# Substitutions in a minibinder against a Burkholderia DUF4259 protein

The target was a DUF4259 domain-containing protein from Burkholderia: MGAWGFEPWGNDESVSWFAKFIKSCNLTMVKDSFDNFNEADEVKYEQIRAACYILQFLAKPYIWQQDEKNGDAKKLLERGVEILGNMINPPNSKWTFLEMWDSEDGIIGSVESQIFELKKCLSEWKA

The starting design was a minibinder of 81 residues: PPRRYARDPRENRAEARARAERNREENRRILEEAQREQREALERGEHVSPLAEKRVRIVAILYEQAGGAFSPELLRSILFD

Predicted complex (target, then binder):
Amino acid sequence: MGAWGFEPWGNDESVSWFAKFIKSCNLTMVKDSFDNFNEADEVKYEQIRAACYILQFLAKPYIWQQDEKNGDAKKLLERGVEILGNMINPPNSKWTFLEMWDSEDGIIGSVESQIFELKKCLSEWKA
Amino acid sequence: PPRRYARDPRENRAEARARAERNREENRRILEEAQREQREALERGEHVSPLAEKRVRIVAILYEQAGGAFSPELLRSILFD
Repeated sequence: MGAWGFEPWGNDESVSWFAKFIKSCNLTMVKDSFDNFNEADEVKYEQIRAACYILQFLAKPYIWQQDEKNGDAKKLLERGVEILGNMINPPNSKWTFLEMWDSEDGIIGSVESQIFELKKCLSEWKA
Repeated sequence: PPRRYARDPRENRAEARARAERNREENRRILEEAQREQREALERGEHVSPLAEKRVRIVAILYEQAGGAFSPELLRSILFD
């Protein structure tokens, strides 16, 4: 119950999100997670972390053979980088991610690693 | 409410890692079974749904990175339910 690691899969909320995503196997759930994000809802932070983890692997055409992901995938990558960045560098006091994790260095490092991976994916997409 | 992430009263991280390693080992077998069943069905000329194929592929990707994060019971439900 709760968390056992700082990785995006090291908590119950992320694992529940992954289980639901795997059953549906489509990017609509990823997009909906970004669209429904609200910094006042603490469960949304870990759902975004899970969605961003999926995105780093699945925002590539060769994984989704038949899927159409042009502008949408790039927009999701950009949005993920922005949200993750605000989690560890909050623009105002409404962002409670660090408080939720008691500002542990491990969670900051984990989020920084996710941002790095998403930026790497972004650099591979053409305009 | 998930406010207890950083102060989870769980056992030390070494025990969490050992549990994850046991889960990883069992989940490998479960994934291999699902892959084998799909391969054998195709060899017999049977239909394998596109959703089932995509599900196994996504789990294989997640297993490489997070194979210990899922309980074997959950993974089995995802792949065989």

The site on the target included the N-terminal loop from M1 to W9, helical surfaces around V15 to K23 and Y53 to F57, and the stretch from T96 to E104. All structures and binding effects were computed from modelled interfaces, and none was measured. Each trial modified the best design so far, called the reference, and was compared with it. The first reference was the starting design, which could not be placed reliably on the target.

1. K54L/R57L/Q65P was predicted to impair binding. Leucines replaced two basic residues in the binder's second helix, and proline entered the following loop. Neither design had a dependable pose, so contacts could not explain the loss.

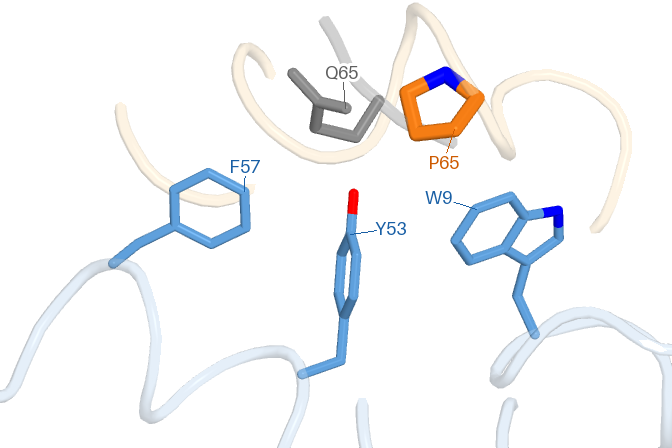
Q65P near target W9, Y53 and F57, with the old side chain gray, the new one orange and target residues blue, as in all close-ups. Throughout, dashed lines are the polar contacts of just the one model drawn; only those that persist from model to model count as bonds in the text.

2. K54Q/I58Q/F70W came out behind in the prediction. The second helix traded a charge and a hydrophobic side chain for glutamines, while a loop aromatic grew larger. The binder's placement stayed uncertain, and the three effects could not be separated.

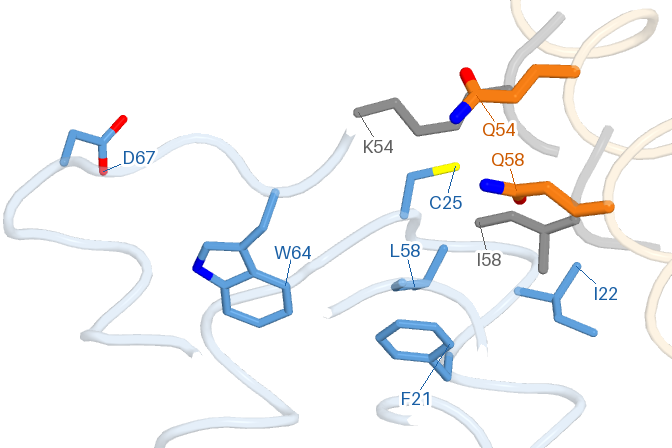
I58Q and K54Q with target F21, I22, C25, L58, W64 and D67.

3. I58L left predicted binding about the same. This substitution in the second helix moved the side chain's branch point while preserving its size and hydrophobicity, and no defined interface emerged.

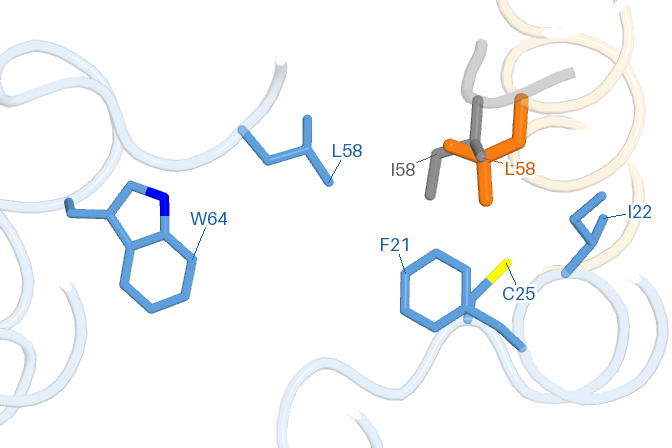
I58L with target F21, I22, C25, L58 and W64.

4. R55E/I58L/Q65S was disfavored by the calculation. Since I58L alone had been neutral, suspicion fell on the charge reversal in the second helix or the shorter loop side chain, although there were no reliable contacts to check.

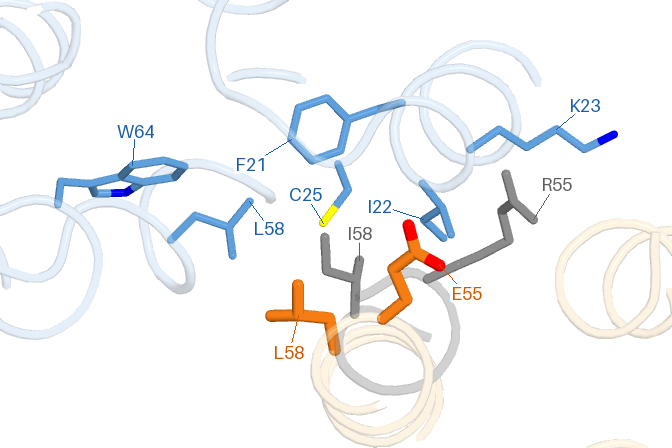
I58L and R55E with target F21, I22, K23, C25, L58 and W64.

5. R3P made no appreciable difference to the prediction. Exchanging a flexible, charged residue for a rigid one in the binder's N-terminal loop did not settle the pose.

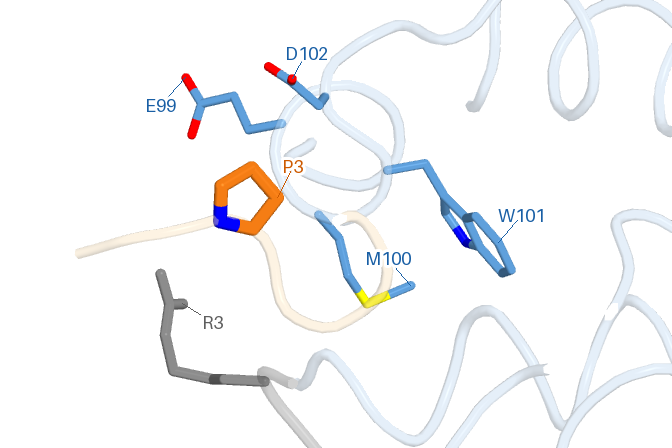
R3P with target E99, M100, W101 and D102, the old binder overlaid on the new pose.

6. I78Q came out about level with the reference. It made a hydrophobic position in the third helix polar, but with the docking unresolved, this said little about the position's role in a formed interface.

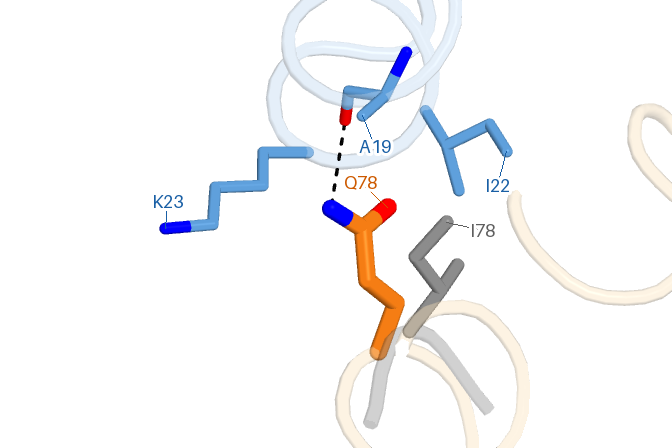
I78Q with target A19, I22 and K23.

7. K54P was predicted to bind worse. No trustworthy contacts were available. Proline lacks the amide hydrogen needed for helical hydrogen bonding, so distortion of the second helix was a plausible cause.

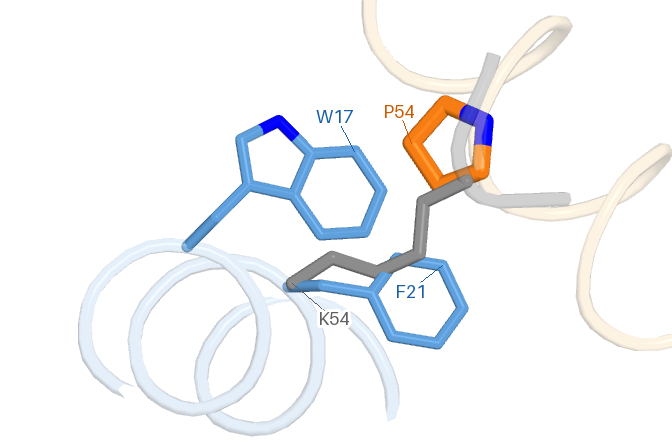
K54P with target W17 and F21, the old binder overlaid on the new pose.

8. Y5G/A16Y/R57Y was neither favored nor disfavored by the calculation. Unlike the reference, it gave interpretable contacts: Y16 in the first helix lay against target W4, and Y57 in the second met target I63. Binder G5 made no consistent contact. Removing one tyrosine may have offset adding the others, and the substitutions were not kept.

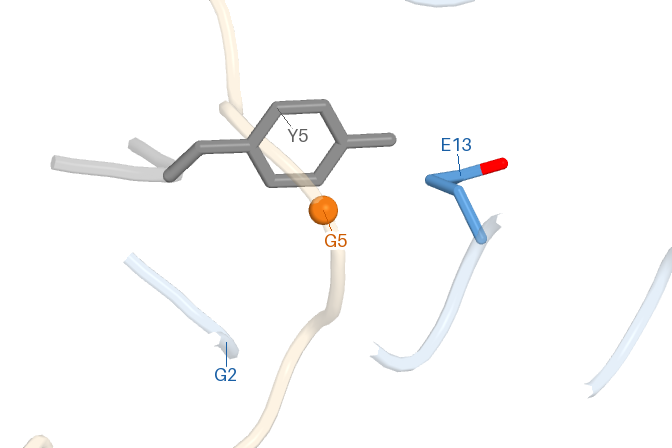
Y5G with target G2 and E13, the old binder overlaid on the new pose.

9. Q65K was predicted to bind about as well as the reference. A positive charge in the loop after the second helix left the binding mode as uncertain as before.

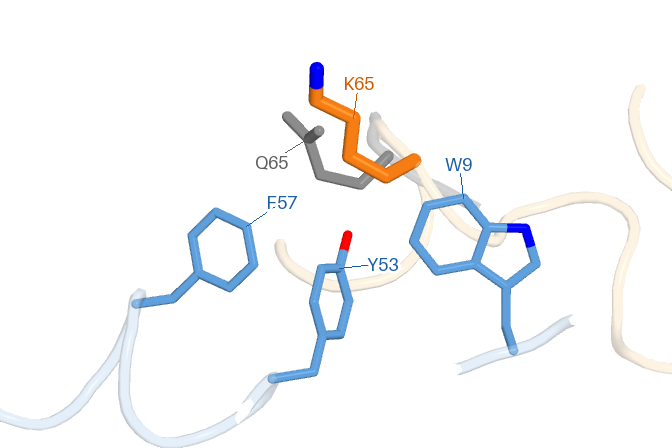
Q65K with target W9, Y53 and F57.

10. R3E/A6S/R57N left the prediction essentially unchanged. It reversed a charge near the binder's N-terminus, added a hydroxyl to the first helix and removed a charge from the second, without yielding a credible pose.

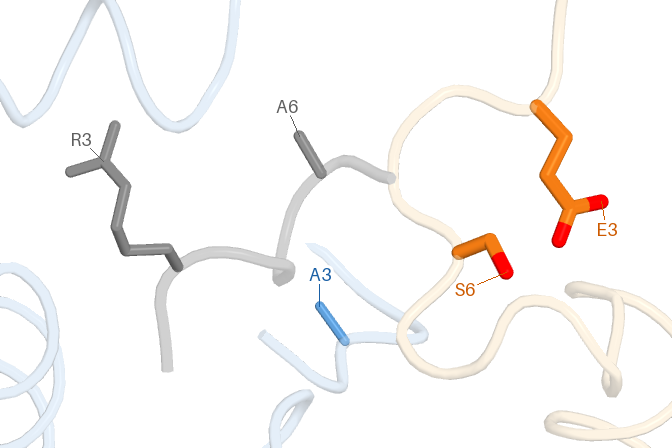
R3E and A6S with target A3, the old binder overlaid on the new pose.

11. P2W/R55F/A66D was predicted to impair binding. Aromatics entered the N-terminal loop and second helix, and a carboxylate entered the loop beyond that helix. The complex remained too poorly defined to show which was responsible.

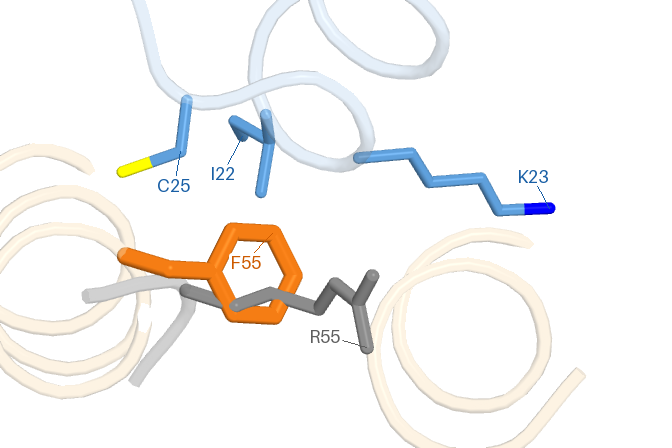
R55F with target I22, K23 and C25.

12. R3P/P9Y/Q65P was predicted to improve binding greatly and became the reference. A defined interface replaced the uncertain pose. Binder P3 rested against target D102, Y9 in the first helix lay across target W4, G5 and F6, and P65 met target W9 and Y53. Tyrosine offered a broad ring suited to the target's aromatic loop, and removing proline may also have regularized the helix. At position 65, a proline ring was a reasonable partner for aromatic faces. R3P had been neutral alone and Q65P had appeared in a losing combination, which made P9Y the likeliest driver, but it was not isolated and the three may have cooperated.

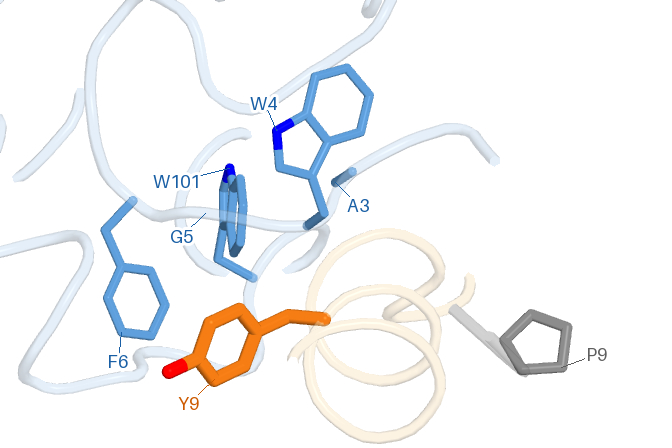
P9Y with target A3, W4, G5, F6 and W101, the old binder overlaid on the new pose.

13. I58L, now on the new reference, again came out about even in the prediction. Isoleucine had touched target F21 and I22. Leucine kept both and also reached the target's own L58, with no evident benefit. Either aliphatic shape apparently suited this hydrophobic surface, and isoleucine was retained.

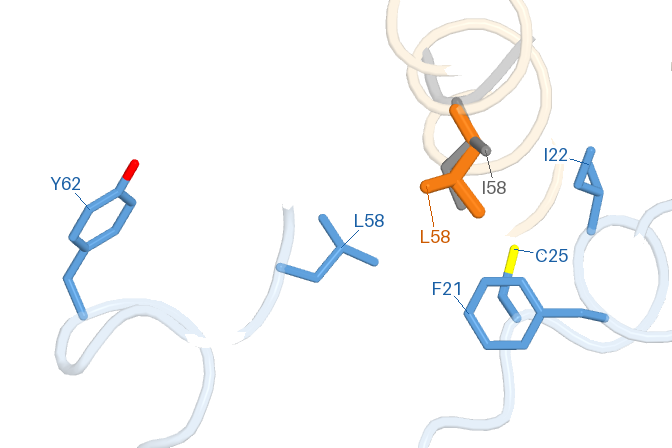
I58L with target F21, I22, C25, L58 and Y62.

14. A66M came out far ahead in the prediction and was carried forward. The loop alanine had reached only target W9, whereas methionine touched both W9 and F18. Its long, flexible, sulfur-containing side chain probably filled space between these aromatics that a methyl group left open. Elsewhere, binder N12 gained hydrogen bonds to the backbone of target M1 and A3 and settled against W4. The gain belonged to this single substitution, though some of it may have come through better seating of the first helix.

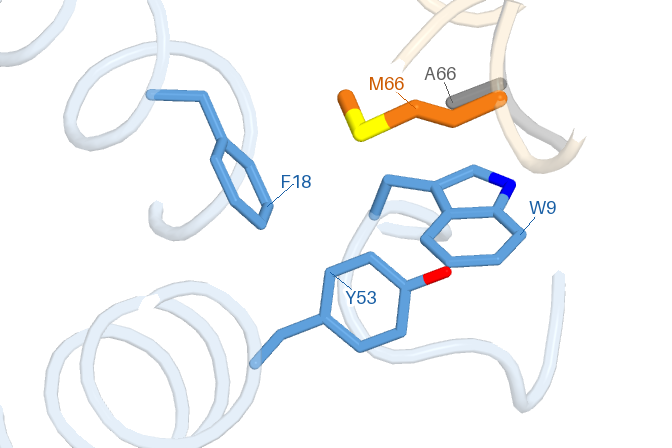
A66M with target W9, F18 and Y53.

15. Y9K/L51W/A69F was predicted to bind far worse. Binder Y9 had contacted target W4, G5, F6 and W101 and shared a main-chain hydrogen bond with A3, while lysine held no lasting contact. W51 in the second helix touched target C25 as leucine had, and F69 in the loop added target W4 to the existing W9 contact. The first helix also rearranged: binder Y5 lost target E46, and A6 lost W101 and its main-chain bond to M100. Binder R4 instead bonded to the M100 backbone and formed a salt bridge with target E13. Loss of the tyrosine ring seemed the best explanation, though the two bulky substitutions could have contributed.

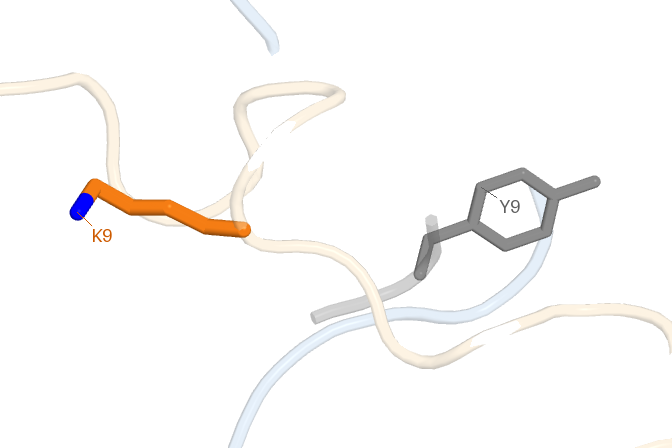
Y9K with the old binder overlaid on the new pose and no target residue near enough to draw.

16. R55E was strongly disfavored by the calculation. From the second helix, arginine had lain along target I22 and K23 and hydrogen-bonded to the K23 backbone. Glutamate touched I22 and C25 but lost K23, and binder S77 lost its own hydrogen bond to that lysine. An acid near a lysine might have looked attractive, but the arginine was presumably donating to a backbone carbonyl, which a carboxylate cannot do.

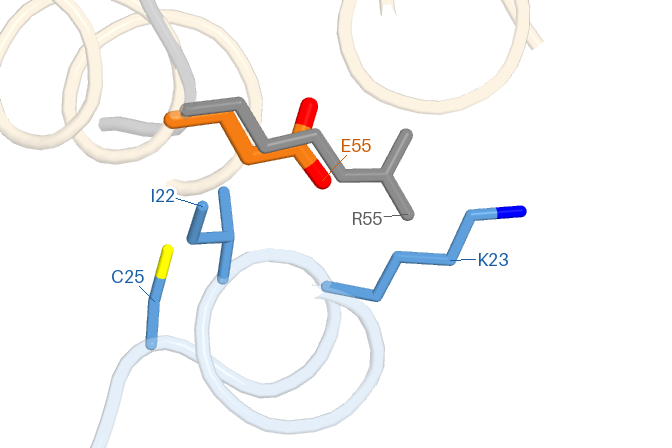
R55E with target I22, K23 and C25.

17. D8R was predicted to impair binding severely. Aspartate in the first helix had sat against target A3, whereas arginine only grazed M1, G2 and A3. Binder N12 lost its hydrogen bonds to M1 and A3 and its contact with W4, suggesting that the longer, oppositely charged residue unsettled the fit to the target's N-terminus. New contacts from binder I58, P65 and M66 to target L58, F57 and Y53, respectively, did not compensate.

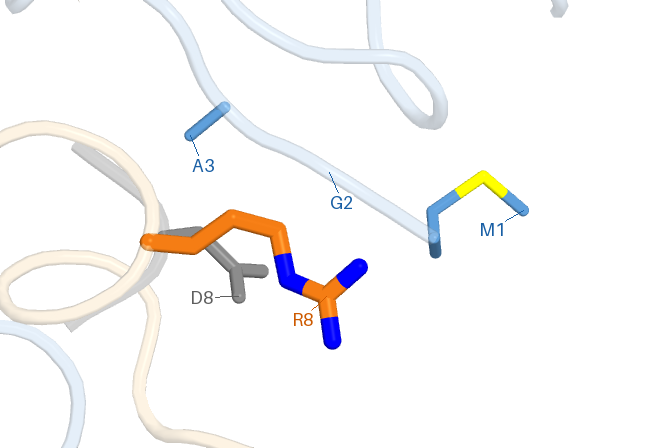
D8R with target M1, G2 and A3.

18. L62W came out far behind in the prediction. Leucine in the second helix had nestled against target Y53, I54 and F57. Tryptophan kept I54 and F57, gave up Y53 and reached F21 and I22. Binder P65 gained a backbone hydrogen bond to target W9 and M66 reached Y53, but I61 lost target F57, and N12 lost W4 and its bond to A3. The indole was probably too large to fit without shifting the rest of the binder.

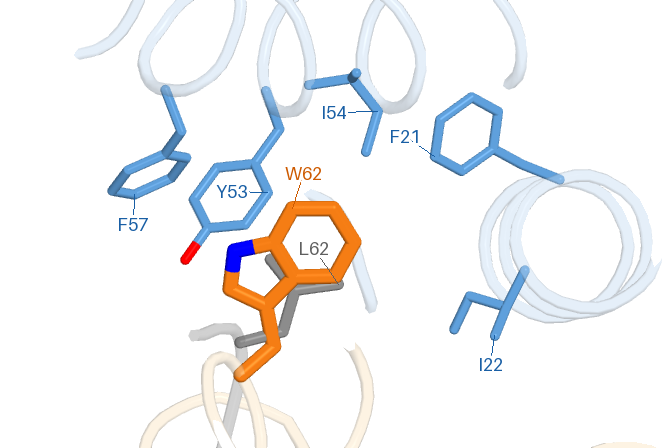
L62W with target F21, I22, Y53, I54 and F57.

19. R4I/I58N/F70M was predicted to bind much worse. The loop phenylalanine had covered target V15, F18, A19 and I22, while methionine merely brushed I22. Binder position 58 moved from target C25 to I22, setting a polar amide against a hydrophobic side chain. Binder R55 lost I22, and N12 again lost W4 and its bond to A3. Backbone hydrogen bonds gained by I4 in the first helix and by P65, to target M100 and W9 respectively, were not enough. Poorer hydrophobic packing was a likely cause, but no substitution was isolated.

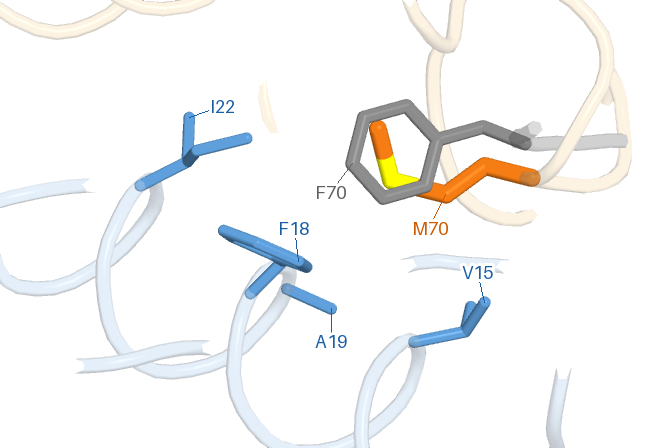
F70M with target V15, F18, A19 and I22.

The best design was that of trial 14, which carried R3P/P9Y/Q65P/A66M, had a confidently modelled interface and was predicted to bind far better than the start: PPPRYARDYRENRAEARARAERNREENRRILEEAQREQREALERGEHVSPLAEKRVRIVAILYEPMGGAFSPELLRSILFD

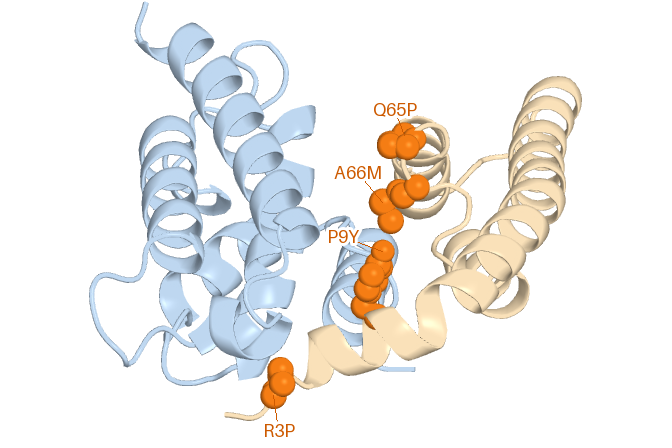
The final complex, with the target pale blue, the binder pale orange and side chains that differ from the start as orange spheres.

At the target's N-terminal loop, the predictions favored an aromatic residue at binder position 9 against W4, G5, F6 and nearby W101. It was flanked by a short aspartate at position 8 and by N12, whose amide bonded to the target backbone. Close by, binder Y5 and A6 made main-chain bonds to target M100, P3 met D102, and R10 formed salt bridges with D102 and E104, although the individual value of these contacts was not established.

Across the target's helical face and W9, the predictions favored hydrophobic side chains of matched size: methionine at 66 against W9 and F18, leucine at 62 against Y53, I54 and F57, and isoleucine or leucine at 58. Phenylalanine at 70 and proline at 65 fitted this pattern, with support only from combined substitutions. At 55, arginine supplied both packing and a hydrogen bond to the target's K23 backbone. The clearest changes to avoid were charge reversal at 8 or 55 and tryptophan at 62, followed, less certainly, by loss of the rings at 9 and 70 or a polar residue at 58. Added local contacts brought no predicted benefit when the binder's hold on the target's N-terminal loop loosened.